# Mutations in a nanobody directed at a Vibrionaceae J domain-containing protein

The target is a J domain-containing protein from Vibrionaceae, and the sequence used may be only one domain of it.

Target: MRSSSRRRNQYKFHILRKESSYIAIYDNEDVNVILDDLEEQGYLYLDYIRAKNSVLAVDKWQQVQKEEVARLHHKNRELQETIDALEKEIEQLEKNSRSNTSGSRTRGLNDLSPYSIIGVPEGCDDLQLIKKNHKRLSHIYHADKLQGAVSSDEMMKLINGAYELLTKK

The binder is a 119-residue nanobody that starts as: EVQLVESGGGVVQPGGSLRLSCAASGSNLRPLLSAWYRQAPGKQRELVALILSSGKINSADSVKGRFTISRVNAKDTVYLQMNSLRPEDTALYYCYMYLISDGDSGYYWGQGTLVTVSS

In silico complex, binder last:
Amino acid sequence: MRSSSRRRNQYKFHILRKESSYIAIYDNEDVNVILDDLEEQGYLYLDYIRAKNSVLAVDKWQQVQKEEVARLHHKNRELQETIDALEKEIEQLEKNSRSNTSGSRTRGLNDLSPYSIIGVPEGCDDLQLIKKNHKRLSHIYHADKLQGAVSSDEMMKLINGAYELLTKK
Amino acid sequence: EVQLVESGGGVVQPGGSLRLSCAASGSNLRPLLSAWYRQAPGKQRELVALILSSGKINSADSVKGRFTISRVNAKDTVYLQMNSLRPEDTALYYCYMYLISDGDSGYYWGQGTLVTVSS
């Protein structure tokens, strides 16, 4: 009859899985030989956990995984809500730009300044920097490199238009 | 509860042979490691041979070529065939298993069976 203080004893168990079956192997002098043999038979080593016995070790492992999945689902919902809020803000900014812009727009997309398109600070008058950035962007968005993507052609027109505006003087 | 029962020990002359057997009793047993250990008077217990669930075998150098561990009939019984016995093989031989019973894993020892090689 077992008579020791079982409630306080926590033992290390190695958790493995094959298909949908889990097993827990008590950490002992022979454990590495047993684990190696099981892995050769197709078991996947997952991790270790401390528990009172092997049955509780498997239950505890599965509960920890369920809690982690729940935590990740909650985080995904929070991220999706943030994305939705940002998309809504972008849509409002696009509406405001269309209603507030009058006559000074160049050909191309409506909400980006020529400075932003070229990637220089607003009001930049450093022509060498503007030329340098134009060359970089042109290389990146060259139509041959992107194989005729419609967005690539539109980006080249936008970049060239912005360059003309910034360099006309 | 799991119990291991050894049998097959006895007295034999040098050069003779014995076969030890160890039967495990219990429900839904799945041995992952089965082994024979021995302990001679005044000495520490030592591994003689083991067999893994895959069938892989490892034996002590002192018994290689003379002793063979095997497993038959649903893996609940393990044997140790001992040939070319020597007086230094005289010891109490213990069965040891690490196994799963109804999902719970643990290790178990038998009570031992005595082998005496008289010269």

Residues are numbered sequentially along each chain, without an antibody numbering scheme. The target site comprises a helical face (V33, I34, D37, L38, E40, Q41), strands (Y11, F13, I23 to Y26), loop residues (N28, D30, Y43, N53) and S54 and V55 on another helix. All structures and binding changes are computed predictions, and none is measured. Each mutant is made from, and compared with, the best design so far, called the template.

(1) Carrying L52I, the nanobody is probably a far weaker binder than the template. L52, in CDR2, rests against target V33 and D37, whereas the mutant has no reliable docked arrangement. Isoleucine is equally hydrophobic but branches nearer the backbone, which may fit poorly against this helix.

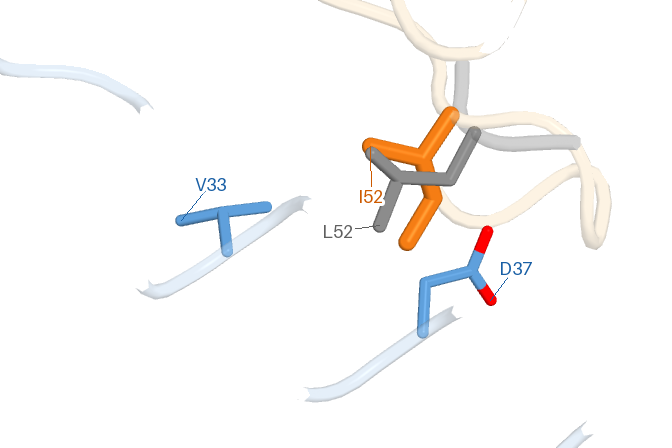
L52I beside target V33 and D37, with the old side chain gray, the new one orange and target residues blue. In every panel, a dashed line is a polar contact in that particular model; only those that persist from model to model count as bonds in the text.

(2) In this model, P31L appears to leave the nanobody better at binding, and the mutant becomes the template. Neither residue at this CDR1 position touches the target consistently, and binder L32 and L33 lose their packing against target L38 and D30, respectively. The contacts do not explain the gain, although removing proline may let the loop settle differently.

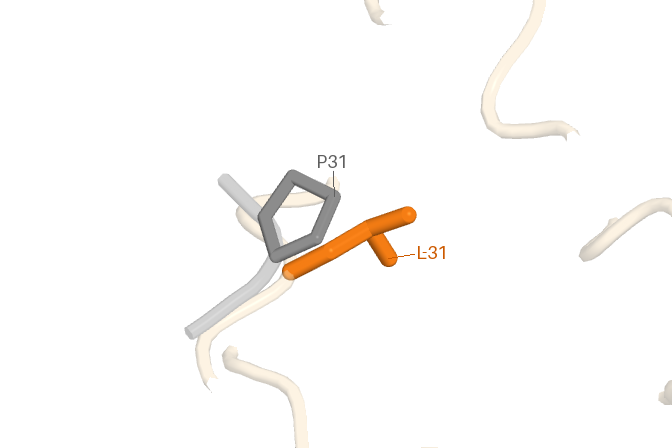
P31L, with no target residue near enough to be drawn.

(3) The predicted verdict on S53V is greatly reduced binding. S53, in CDR2, hydrogen-bonds to target D37 and Q41, and its backbone also bonds to D37. The mutant cannot be placed with confidence, plausibly because valine brings a branched, nonpolar group to partners that suit a small hydroxyl.

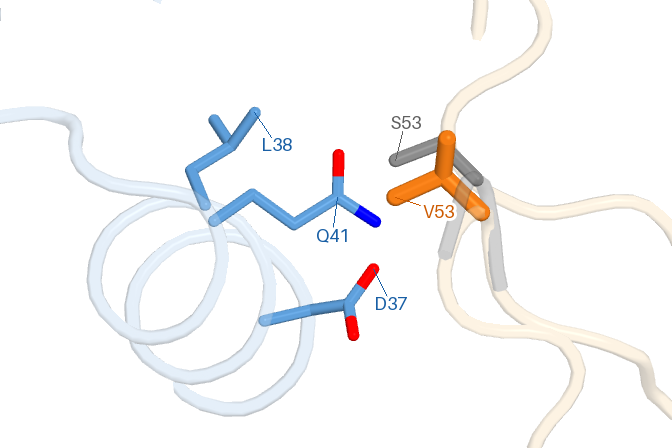
S53V with target D37, L38 and Q41.

(4) With L33I+Y96E, the binder is expected to hold the target far less firmly. In the template, L33 of CDR1 lies against target I34, while Y96 of CDR3 hydrogen-bonds to target N28 and D30 and packs against the latter. No dependable complex emerges for the mutant. Glutamate could be repelled by D30, but the two mutations' effects cannot be separated.

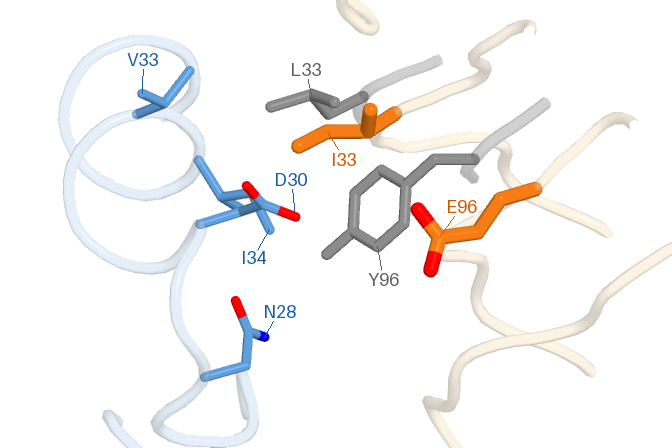
L33I+Y96E with target N28, D30, V33 and I34.

(5) For I100L+G106W, the computed call is better binding, and both CDR3 mutations pass into the template. Position 100 only grazes the target strand, at I25 before and I23 to I25 afterwards. G106 has no stable contact, whereas W106 lies against target R6, Y11 and Y26. Added aromatic packing is a plausible explanation, though neither mutation is tested alone.

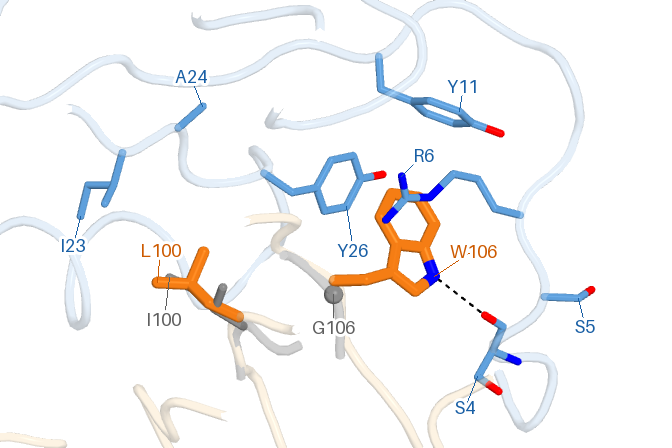
I100L+G106W with target R6, Y11, I23, A24 and Y26.

(6) The binder next receives Y96I+D104F, and the predicted outcome is a steep decline in binding. I96 keeps none of the tyrosine's contacts with target N28 and D30. In CDR3, D104 forms a salt bridge with target R6 and hydrogen bonds with target S54, while F104 merely packs against N53 and V55. The binder shifts, and its Y37 and R45 reach target D30 and E29, respectively. These new contacts apparently cannot offset the polar bonds lost at the two positions.

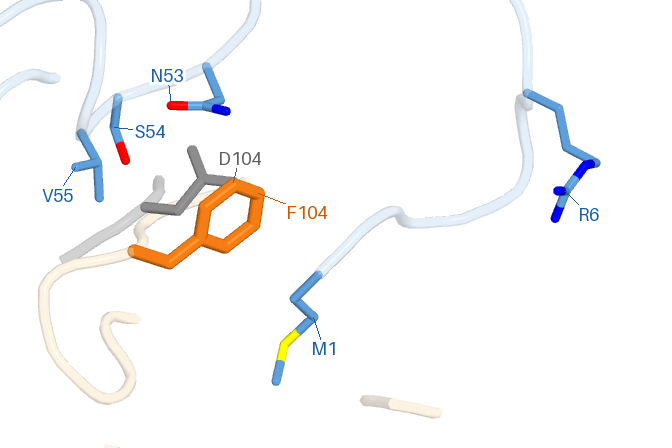
D104F with target R6, N53, S54 and V55.

(7) Carrying L33K+S105R, the nanobody probably binds far more weakly than the template. L33 packs against target D30 and I34, and S105, in CDR3, hydrogen-bonds to target R6 and S54 and to the backbone of A24 and Y26. The mutant finds no convincing position on the target. Either long, charged side chain might disrupt these close contacts.

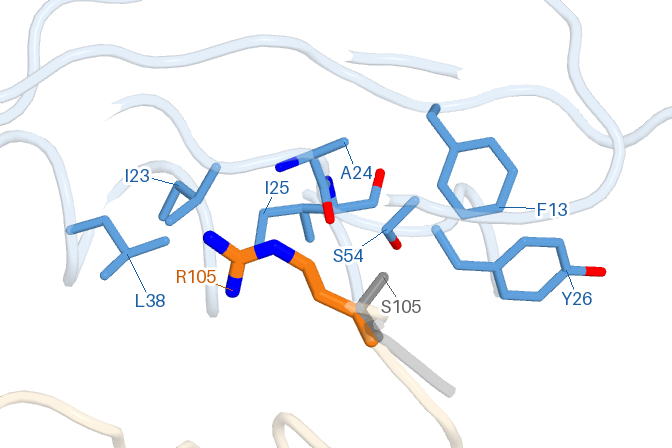
S105R laid onto the earlier design's pose, with target A24, I25, Y26 and S54.

(8) In this model, L33R appears to leave the binder much worse at binding. Leucine's packing against target D30 and I34 gives way to an unresolved binding mode. Although arginine could in principle pair with D30, the nonpolar surface of I34 seems to matter more.

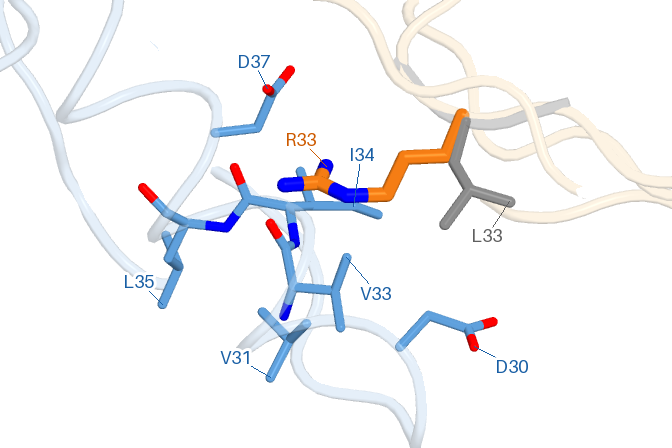
L33R laid onto the earlier design's pose, with target D30, V33, I34 and D37.

(9) The computed verdict on Y98W is reduced binding. At this CDR3 position both rings pack against target I25, Y26, N28 and I34, but tryptophan lacks the tyrosine's hydrogen bond to the Y26 backbone. Binder Y96 also loses its bond to N28 and its packing on D30, and S105 loses a bond to target S54. The larger ring may be unsettling its neighbors.

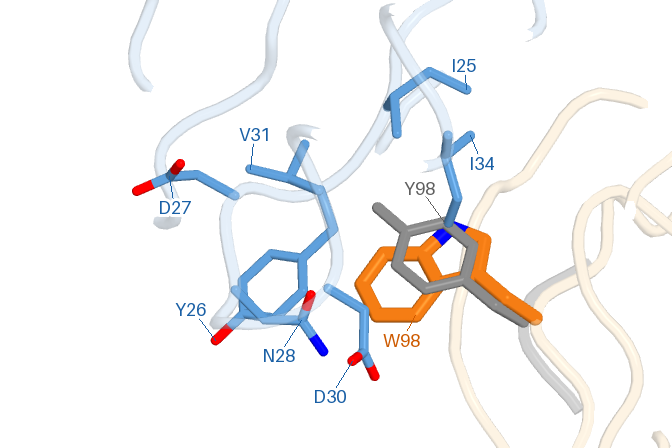
Y98W with target I25, Y26, N28 and I34.

(10) With D104S, the binder is predicted to hold the target less firmly. The aspartate's salt bridge to target R6 and hydrogen bonds to target S54 disappear, leaving a serine that only brushes S54 and V55. Binder S105 also loses a bond to target S54. Serine, shorter and uncharged, seems unable to stand in for the carboxylate.

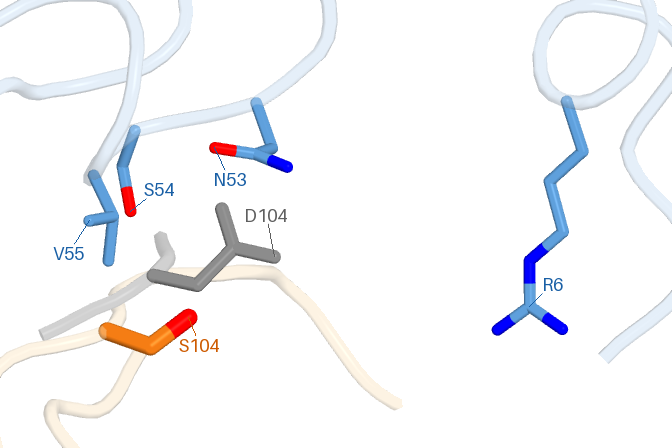
D104S with target R6, N53, S54 and V55.

(11) For Y96F, the computed call is far worse binding. Without the hydroxyl, the hydrogen bonds to target N28 and D30 vanish and the ring scarcely reaches D30. So small a change points to the hydroxyl as essential, and its loss may also have contributed in mutants 4 and 6.

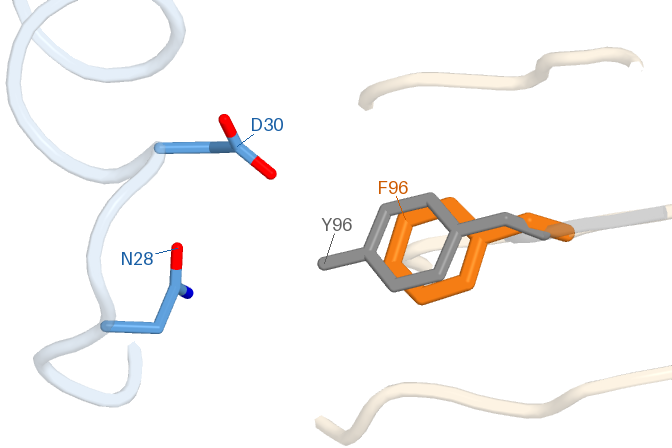
Y96F with target N28 and D30.

(12) The binder next receives L33M, and the predicted outcome is essentially no change in binding, so the template keeps leucine. Methionine packs against target D30 and I34 just as leucine does, suggesting that a flexible, nonpolar side chain of similar size suffices.

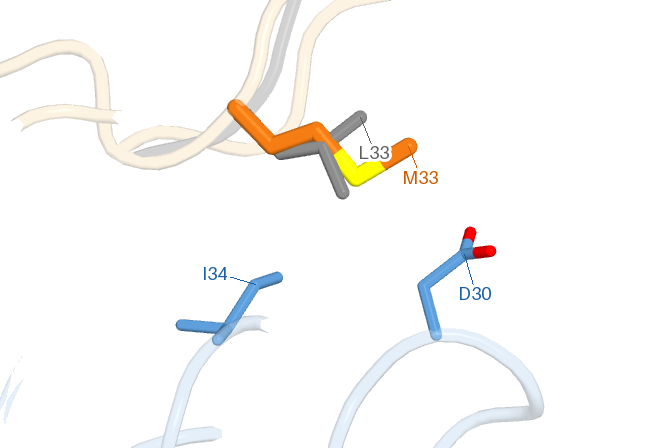
L33M with target D30 and I34.

(13) Carrying Y98H, the nanobody is probably a stronger binder, and it becomes the template. Histidine stays against target Y26 and I34, gives up the packing on I25 and the bond to the Y26 backbone, and now hydrogen-bonds to N28. The gain comes despite binder S105 losing bonds to target A24 and S54. Taken with Y98W, this suggests that a compact polar ring suits the space beside N28.

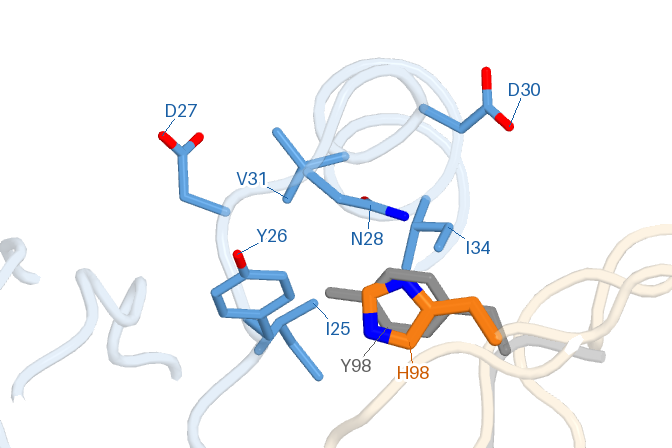
Y98H with target I25, Y26, N28 and I34.

(14) In this model, S105V appears to leave the binder far worse at binding. The serine sits against target I25, bonds to the Y26 backbone, and uses its own backbone to bond to target S54. With valine the docking becomes uncertain, perhaps because it lacks the hydroxyl and crowds the strand.

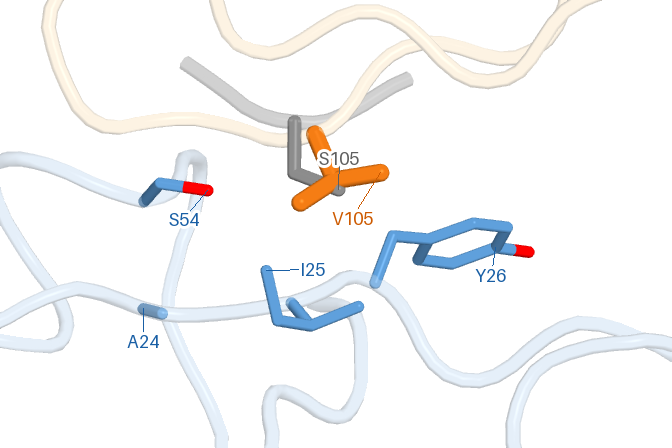
S105V laid onto the earlier design's pose, with target A24, I25, Y26 and S54.

(15) The predicted verdict on R30V is roughly unchanged binding, and the template keeps arginine. R30, in CDR1, hydrogen-bonds to target Y43, while valine makes no lasting contact. That bond therefore seems to contribute little.

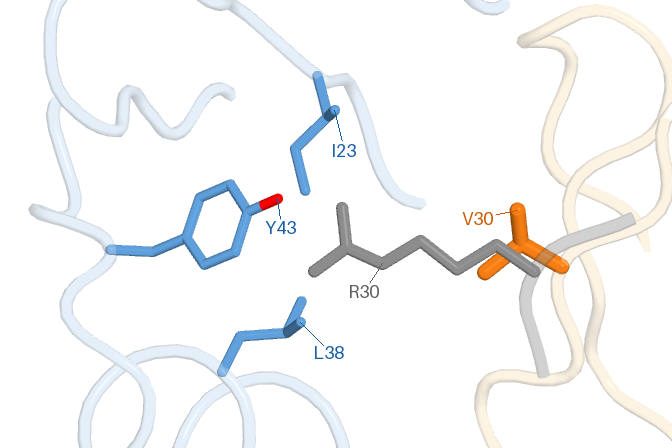
R30V with target I23, L38 and Y43.

(16) With S105F, the binder is expected to hold the target much less firmly. Phenylalanine packs against target I25 and Y26 and keeps the backbone bond to target S54, but cannot bond to the Y26 backbone. Binder Y96, H98 and W106 lose contacts with target N28, Y26 and Y11, respectively, while R30, L33 and L100 gain some packing. As with valine, added bulk and a missing hydroxyl are the likely causes.

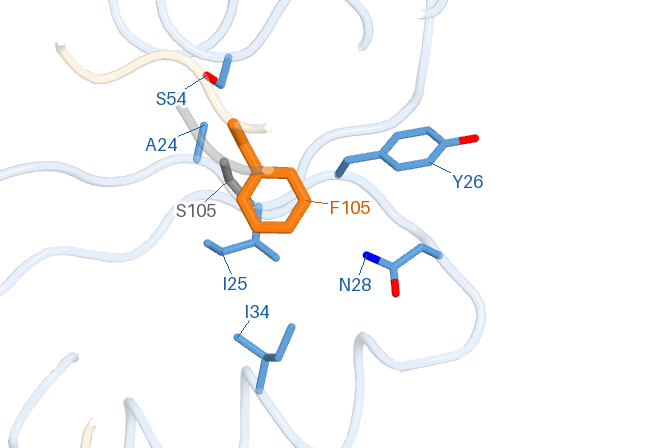
S105F with target I25, Y26, N28 and S54.

The best design is mutant 13, which carries P31L+I100L+G106W+Y98H. It has a confidently modelled interface and is predicted to bind far better than the starting nanobody.

Final sequence: EVQLVESGGGVVQPGGSLRLSCAASGSNLRLLLSAWYRQAPGKQRELVALILSSGKINSADSVKGRFTISRVNAKDTVYLQMNSLRPEDTALYYCYMHLLSDGDSWYYWGQGTLVTVSS

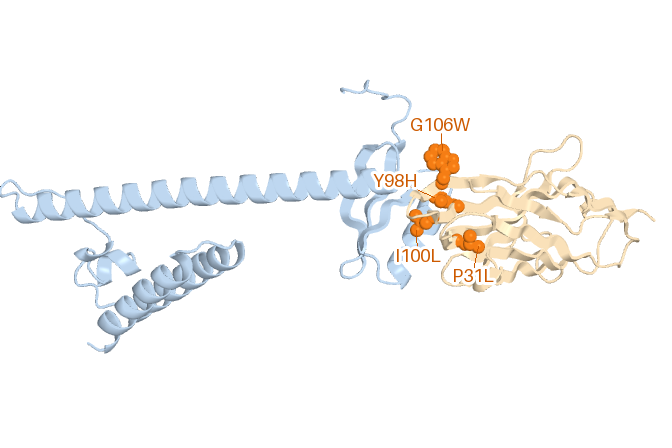
The final complex, with the target pale blue, the binder pale orange and side chains that differ from the start as orange spheres.

The predictions favor a binder that engages both the target's helical face and its strands. At the helix, they favor leucine at binder position 52 against V33 and D37, serine at 53 for D37 and Q41, and leucine or methionine at 33 against I34. Around the strands and adjoining loop, they favor tyrosine at 96 and histidine at 98 for N28, and a small hydroxyl at 105 for the Y26 backbone. Aspartate is preferred at 104, facing target S54. Tryptophan at 106, against target Y11 and Y26, is supported only together with L100. Leucine is preferred to proline at 31 without an evident contact, and position 30 tolerates valine. The changes to avoid are isoleucine at 52, valine at 53, positive charge at 33, tryptophan at 98, bulk at 105, and loss of the hydroxyl at 96 or the carboxylate at 104.